Side-chain replacements in a nanobody designed against a Paenibacillus AAA family ATPase

The surface covered by the nanobody was a largely helical patch of a Paenibacillus AAA family ATPase, where aromatic side chains lay among charged and polar ones. All structures and binding outcomes were computed, and none was measured.

Target sequence: MNLFIKLWEKSTSKIILFRGKSGTGKSTLSNELSKRLKLVVVHKDDIYDASASVVQAHSSRNKLCFDFLFRLLQTVIDSDASIILDFGFNDNNEVLSLDQWVMERGGELKIIHCICSDETIWSERLTERSKNPLPNQLIQIYQS

Starting binder sequence: EVQLVESGGGLVQAGGSLRLSCVASGISIKNDFLAWYRQPPGNERDWVATIADGSTRYADSVKGRFTVSRDNAKNTLYLQMNSLEPEDTATYYCWDLQARIWGQGTLVTVSS

Predicted complex (target, then binder):
Amino acid sequence: MNLFIKLWEKSTSKIILFRGKSGTGKSTLSNELSKRLKLVVVHKDDIYDASASVVQAHSSRNKLCFDFLFRLLQTVIDSDASIILDFGFNDNNEVLSLDQWVMERGGELKIIHCICSDETIWSERLTERSKNPLPNQLIQIYQS
Amino acid sequence: EVQLVESGGGLVQAGGSLRLSCVASGISIKNDFLAWYRQPPGNERDWVATIADGSTRYADSVKGRFTVSRDNAKNTLYLQMNSLEPEDTATYYCWDLQARIWGQGTLVTVSS
Repeated sequence: MNLFIKLWEKSTSKIILFRGKSGTGKSTLSNELSKRLKLVVVHKDDIYDASASVVQAHSSRNKLCFDFLFRLLQTVIDSDASIILDFGFNDNNEVLSLDQWVMERGGELKIIHCICSDETIWSERLTERSKNPLPNQLIQIYQS
Repeated sequence: EVQLVESGGGLVQAGGSLRLSCVASGISIKNDFLAWYRQPPGNERDWVATIADGSTRYADSVKGRFTVSRDNAKNTLYLQMNSLEPEDTATYYCWDLQARIWGQGTLVTVSS
């Protein structure tokens, strides 16, 4: 039996969160990781922009995005799947809340901090690390 | 407009009790992940307690002394604080994860 296949089959759902402000290359890097790991990536802005003509107020539209996110995450965790999130969690308290929510439901939160505003530098760093065939190793290096 | 408004803070002697309220308006909190945080003077905001779905969780420093609850009919989150200690002195904030909003805070001062 291949040890990696056995470990992968027993792995908990990985919820991979890209943190950072717009302009840190968060969307680009999360798309690259999605291609490398063959995992679905969900961008908050896709939901936010798609609902713009129906939900005008920022706070209501923002709540819609996060309500949808948590419904989706429940399904991902229930199916033992993993997913990449490009969502803005603005501070450590918000990340703590997400971590608790995920943990209570049997998943595991992995955080990638996009703290460099130079997309070229970040793209090079992510590409170099993703040549490693172990996705968990890449995630652990970026976990804070 | 979506708001969380805390109340119930004040001055209390060590060993005393206090009940904080957080009233939500503009949203229903019924299915939301709700939490209490506190910020001691000159310090970072620390997690205190969480209520979500069928579970509650507490920071080790308050476990057994504080109880979080919610009343969905009143759209209100509560924090019952018993056996208060001077180290519990802080501004207390409520947080709704899905709505991504904080309350403005209510000050609790525990005197020795």

Trial 1 made p.Ser28Gly in CDR1, where serine grazed target Lys63. The predicted grip neither tightened nor loosened appreciably, and the starting design remained the running best. Glycine made no steady contact, and binder Ile27 and Asp32 lost their contacts with target Lys63, apparently at little cost in this pose.

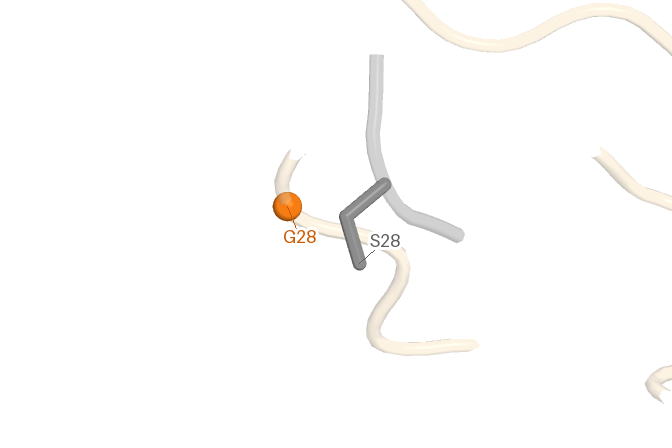
The p.Ser28Gly site, with old side chains gray and new ones orange; target residues, otherwise blue, are too distant to be drawn. Here and below, any dashes link polar atoms that lie close in one sampled model; the discussion ignores those that don't recur across predictions.

Trial 2 made p.Arg57Gly in CDR2, where arginine packed against target Glu104 and formed a salt bridge with it. Predicted affinity rose sharply, making this the running best. Glycine had no steady contact, but the binder shifted: its Phe33 gained target Phe70 and Leu98, its Ser28 backbone bonded to target Lys63, and its Tyr37 left target Asn93 and Ser97. Releasing the salt bridge may have allowed better hydrophobic packing.

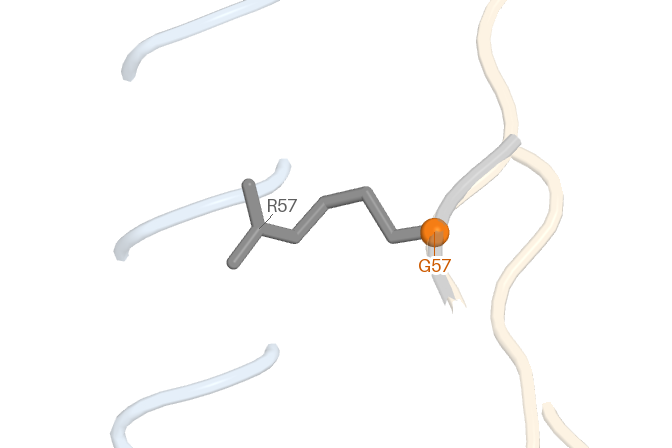
The p.Arg57Gly site, with the old binder laid onto the new pose and no target residue near enough to draw.

Trial 3 made p.Arg100Lys in CDR3. Arginine lay against target Asn62 and Phe66, hydrogen-bonded to the target Gly88 backbone and approached the like-charged target Lys44. Predicted binding was better, and the replacement was kept. Lysine preserved the packing and the bond without approaching Lys44, which probably eased repulsion. Binder Tyr37 and Thr50 also gained hydrogen bonds to target Asn93.

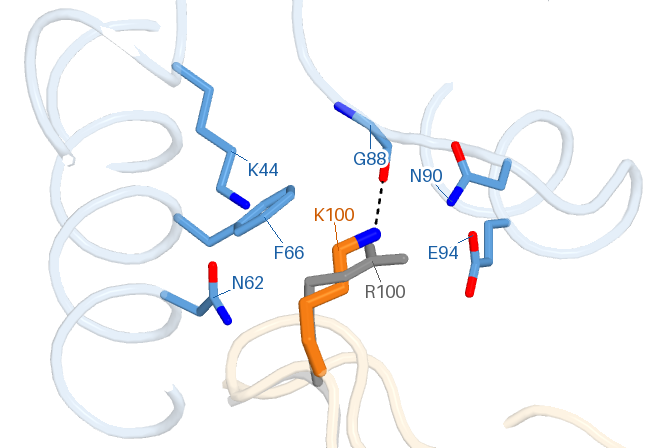
The p.Arg100Lys site with target Lys44, Asn62, Phe66 and Gly88.

Trial 4 made p.Leu97Tyr in CDR3, where leucine rested against target Phe66, Phe89 and Glu94. The replacement was predicted to be strongly affinity-reducing and was dropped. Tyrosine touched target Asp91 and Glu94 but neither phenylalanine, suggesting that its hydroxyl suited this hydrophobic site poorly.

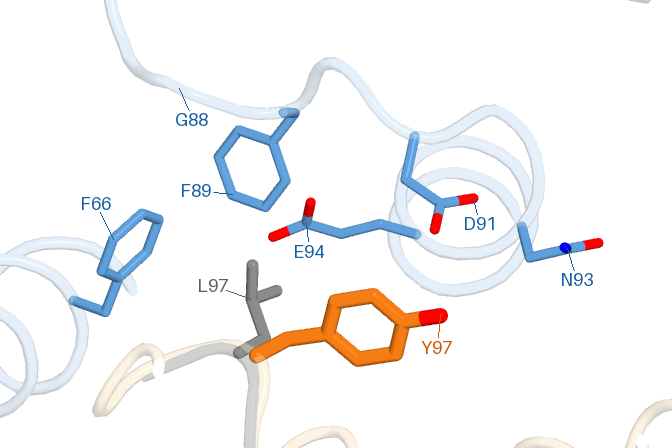
The p.Leu97Tyr site with target Phe66, Phe89, Asp91 and Glu94.

Trial 5 combined p.Ser28Met + p.Phe33Leu + p.Lys100Thr. The serine backbone bonded to target Lys63, phenylalanine met target Phe70, Ser97, Leu98 and Trp101, and lysine met target Asn62, Phe66 and Gly88. The predicted grip loosened greatly, and the running best stood. No reliable pose emerged, so contacts could not explain the loss.

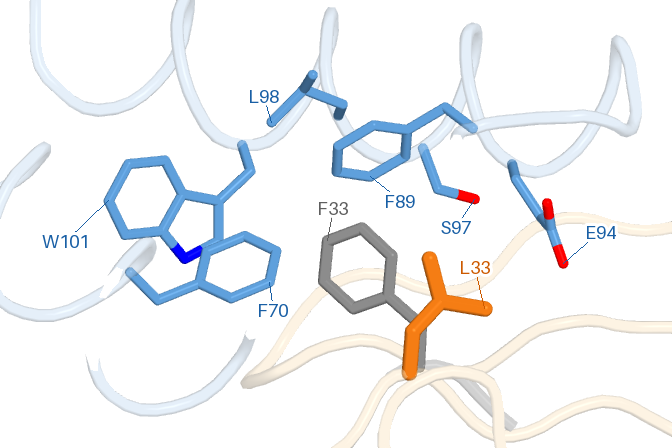
The p.Phe33Leu site with target Phe70, Ser97, Leu98 and Trp101.

Trial 6 made p.Thr50Leu in CDR2, where threonine hydrogen-bonded to target Asn93. Predicted affinity fell steeply, and threonine stayed. Leucine touched Asn93 but could not bond to it, and the bond from binder Tyr37 also disappeared, probably leaving the target amide short of polar partners.

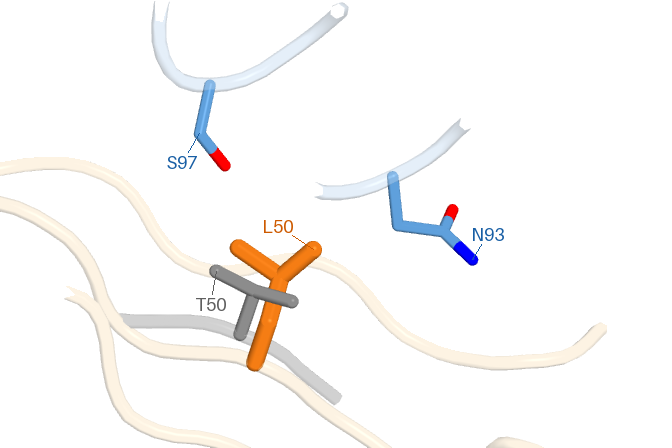
The p.Thr50Leu site with target Asn93 and Ser97.

Trial 7 made p.Phe33Asn, at the CDR1 ring lying against target Phe70, Ser97, Leu98 and Trp101. Predicted binding was worse, and the variant was set aside. Asparagine only brushed target Ser97, and was presumably too small and polar for this mostly hydrophobic patch.

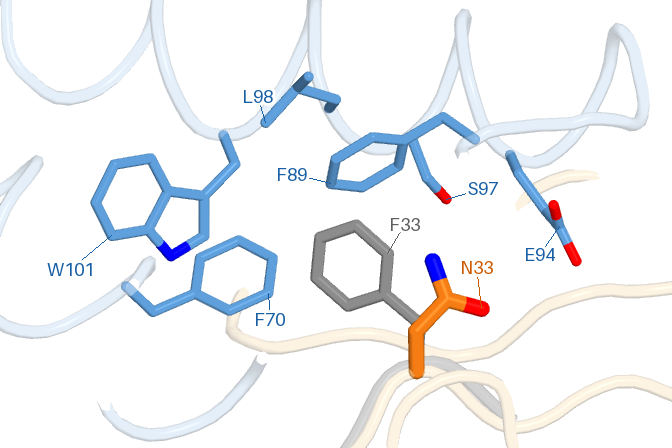
The p.Phe33Asn site with target Phe70, Ser97, Leu98 and Trp101.

Trial 8 combined p.Asp32Glu + p.Phe33Leu + p.Ser55Gly. Aspartate formed a salt bridge with target Lys63 near target Asp67, phenylalanine occupied the hydrophobic patch, and serine grazed target Gln100 and Glu104. The set was predicted to be strongly affinity-reducing and was dropped. The binder could not be placed with confidence, and no single replacement could be blamed.

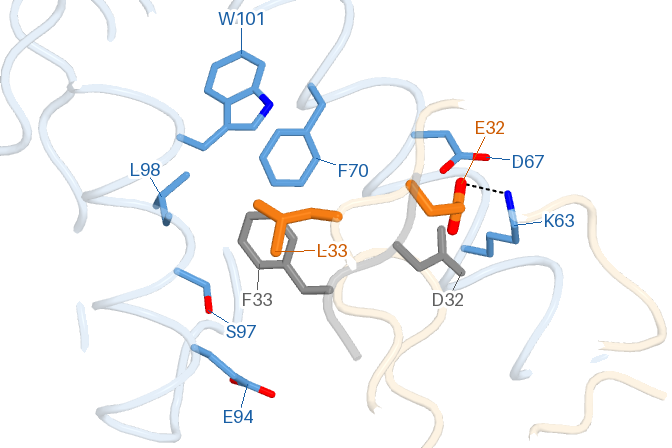
The p.Asp32Glu + p.Phe33Leu sites with target Lys63, Asp67, Phe70 and Trp101.

Trial 9 combined p.Asp32Tyr + p.Phe33His + p.Leu97Phe. On the target, the old residues engaged Lys63, the patch around Trp101, and the Phe66 and Phe89 pair, respectively. The modelled grip loosened greatly, leaving the running best unchanged. The pose was too uncertain to suggest a cause.

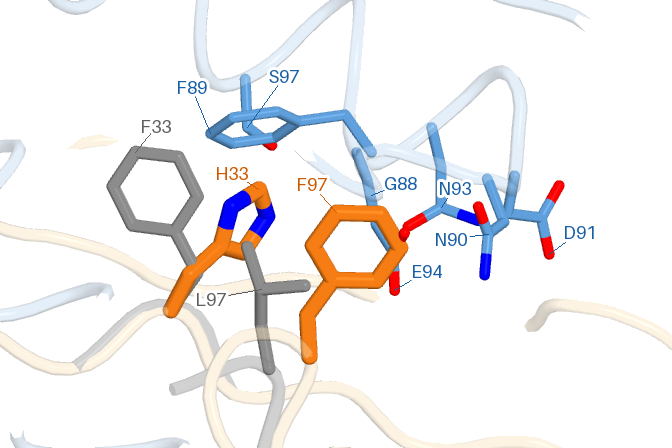
The p.Phe33His + p.Leu97Phe sites, laid onto the earlier pose, with target Phe89, Glu94 and Ser97.

Trial 10 combined p.Ala52Tyr + p.Leu97Tyr + p.Ala99Val. Binder Ala52 brushed target Ser97, leucine met target Phe66, Phe89 and Glu94, and binder Ala99 rested on target Ser59. Computed affinity fell sharply, and none was kept. There was no dependable pose; tyrosine at binder position 97 had been costly alone and may have contributed.

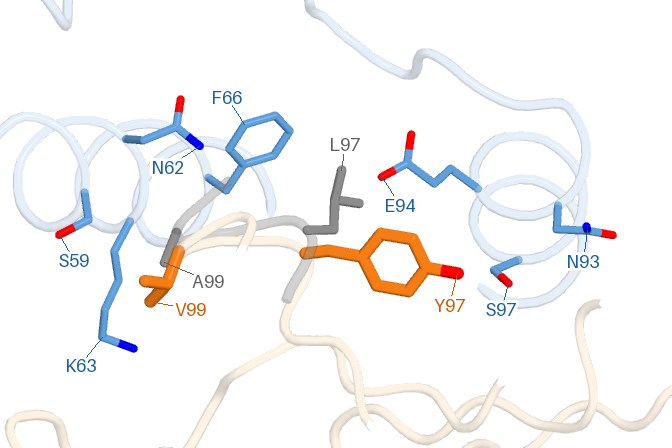
The p.Leu97Tyr + p.Ala99Val sites with target Ser59, Phe66 and Glu94.

Trial 11 combined p.Asp53Gln + p.Ser55Thr + p.Leu97Asp. Aspartate touched target Trp101 and paired with target Arg105, serine grazed target Gln100 and Glu104, and leucine met the target's phenylalanine pair. Predicted binding was far worse, and the set was discarded. No pose was trustworthy, though a charge beside aromatic rings and removal of a salt bridge were plausible costs.

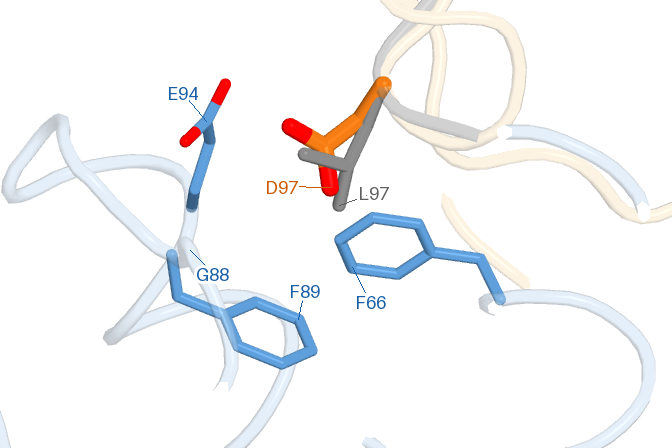
The p.Leu97Asp site, laid onto the earlier pose, with target Phe66, Phe89 and Glu94.

Trial 12 combined p.Gly54Arg + p.Gly57Arg + p.Leu97Phe. Neither glycine had a steady contact, while leucine met target Phe66, Phe89 and Glu94. The set was predicted to be affinity-enhancing and became the running best. Binder Phe97 kept leucine's partners, and binder Arg54 found no steady one. The restored Arg57 now lay against target Leu96 and hydrogen-bonded to target Ser97 and the Asn93 backbone. Binder Ser55 gained a bond to target Gln100, while binder Tyr37 and Thr50 lost theirs to target Asn93. The new role of Arg57 or aromatic packing by Phe97 might explain the gain, but neither was isolated.

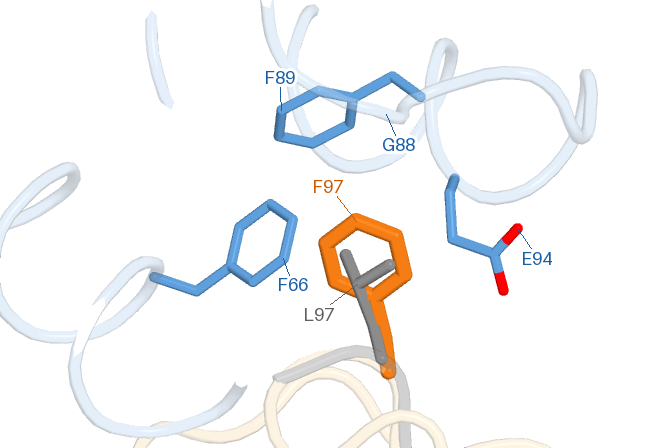
The p.Leu97Phe site with target Phe66, Phe89 and Glu94.

Trial 13 combined p.Phe33Val + p.Asp53Thr + p.Phe97Leu. The two rings occupied their hydrophobic sites, and aspartate engaged target Trp101 and Arg105. The predicted grip loosened greatly, and the running best stood. Valine reached only target Trp101, threonine hydrogen-bonded to target Arg105 in place of the salt bridge, and leucine missed target Phe66. Thinner packing probably contributed, along with the loss of hydrogen bonds from binder Arg57.

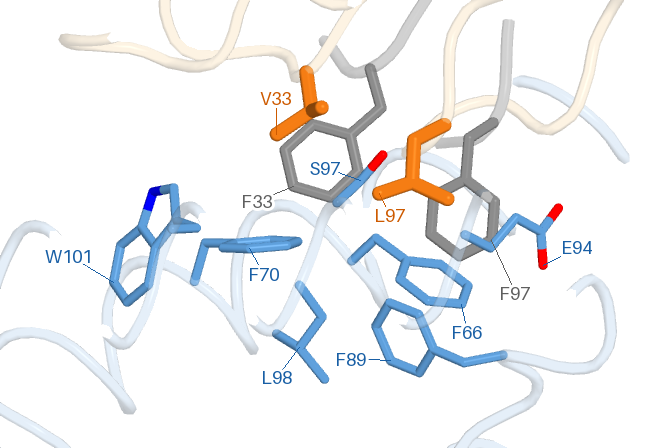
The p.Phe33Val + p.Phe97Leu sites with target Phe66, Phe70, Phe89 and Trp101.

Trial 14 made p.Ile101Thr in CDR3, where isoleucine skimmed target Ser59. Predicted affinity held roughly steady, and isoleucine was retained. Threonine made the same marginal contact, suggesting that this side chain contributed little.

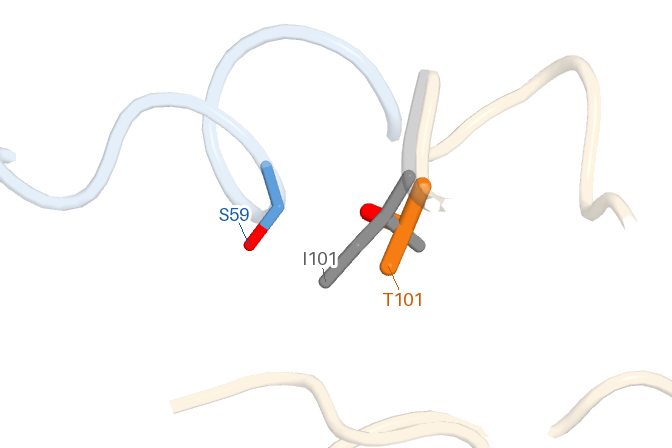
The p.Ile101Thr site with target Ser59.

Trial 15 combined p.Asp32Gln + p.Thr50Ser + p.Lys100Trp. Aspartate paired with target Lys63, threonine grazed target Ser97, and lysine engaged target Asn62, Phe66 and Gly88. Modelled binding was far worse, and the set was dropped. Glutamine had no steady contact, serine still grazed target Ser97, and tryptophan met target Phe66, Phe89 and Glu94. The binder shifted and lost contacts with target Ser59 and Lys63, perhaps through the added bulk, the missing salt bridge or both.

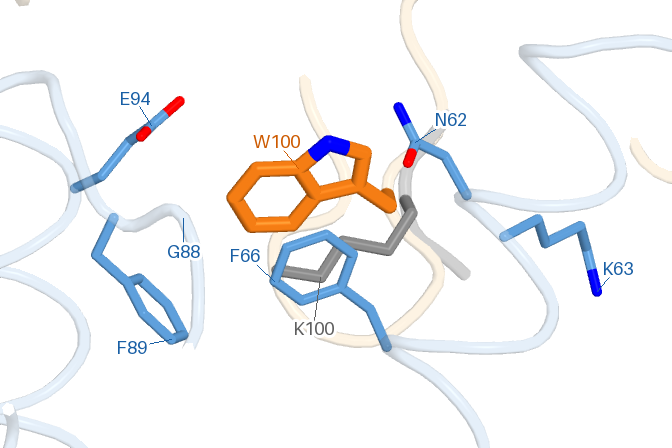
The p.Lys100Trp site, with the old binder laid onto the new pose, beside target Asn62, Phe66, Phe89 and Glu94.

Trial 16 made p.Ile27Glu in CDR1, where isoleucine leaned on target Lys63. The replacement was predicted to be strongly affinity-reducing and was not kept. Despite its complementary charge, glutamate found no steady partner, and the pose shifted, separating binder Ser28 and Asp32 from that lysine. Nonpolar packing along the lysine may have steadied this loop.

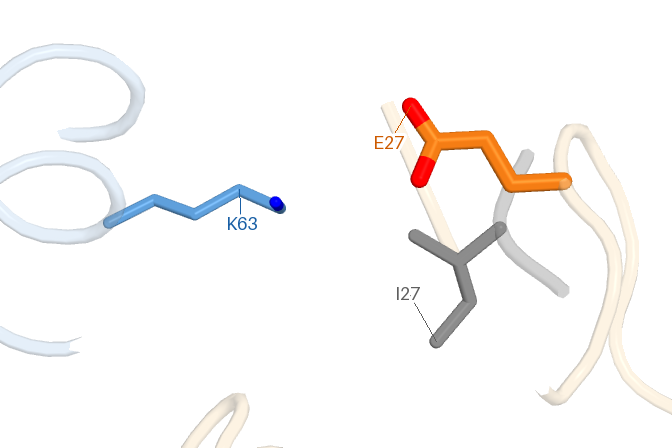
The p.Ile27Glu site, with the old binder laid onto the new pose, beside target Lys63.

Trial 17 made p.Phe97Tyr, where the ring met target Phe66, Phe89 and Glu94. The predicted grip loosened, and phenylalanine stayed. As in trial 4, tyrosine lay against target Asp91 and Glu94, and binder Trp95 lost its hydrogen bond to target Glu94. The added hydroxyl apparently sufficed to displace the ring.

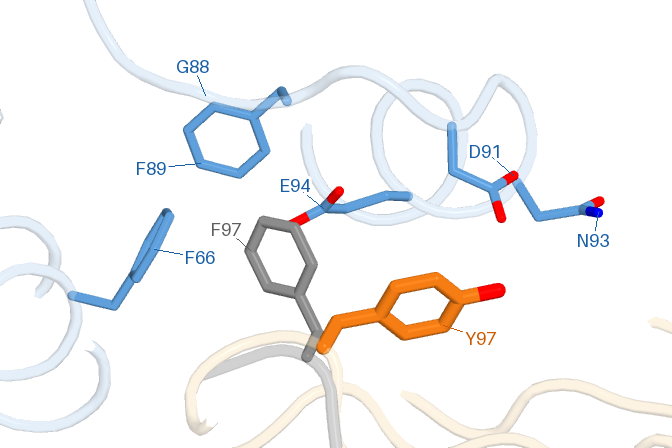
The p.Phe97Tyr site with target Phe66, Phe89, Asp91 and Glu94.

Trial 18 made p.Phe33Leu alone, at the ring touching target Phe70, Ser97, Leu98 and Trp101. Predicted affinity fell, and the replacement was dropped. Leucine reached only target Phe70, and binder Asp53 lost contact with target Trp101. Hydrophobicity without the ring's breadth seemed insufficient.

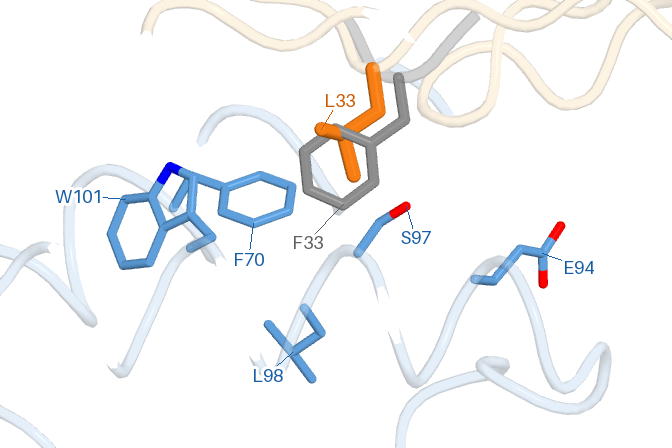
The p.Phe33Leu site with target Phe70, Leu98 and Trp101.

The best design overall came from trial 12 and was predicted to bind far better than the start. Because binder position 57 had returned to arginine, its net changes were p.Gly54Arg + p.Leu97Phe + p.Arg100Lys.

Final binder sequence: EVQLVESGGGLVQAGGSLRLSCVASGISIKNDFLAWYRQPPGNERDWVATIADRSTRYADSVKGRFTVSRDNAKNTLYLQMNSLEPEDTATYYCWDFQAKIWGQGTLVTVSS

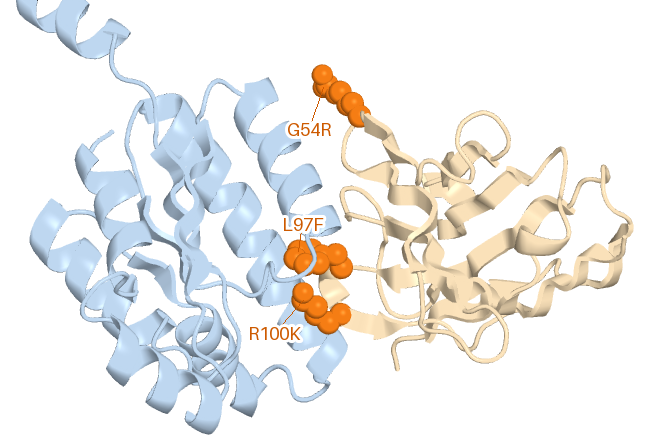
The final complex, with the target pale blue, the binder pale orange and side chains differing from the start as orange spheres.

The predictions favored two hydrophobic anchors on the binder: Phe33 against target Phe70, Leu98 and Trp101, and phenylalanine or leucine at position 97 against target Phe66 and Phe89. They preferred lysine to arginine at binder position 100, reaching the target Gly88 backbone, and nonpolar binder Ile27 beside target Lys63. The best design also had salt bridges from binder Asp32 and Asp53 to target Lys63 and Arg105, and hydrogen bonds from binder Arg57 to target Asn93 and Ser97, though these were not tested separately. The predictions disfavored smaller side chains at binder position 33, tyrosine at 97, glutamate at 27, and leucine at 50 when threonine there bonded to target Asn93.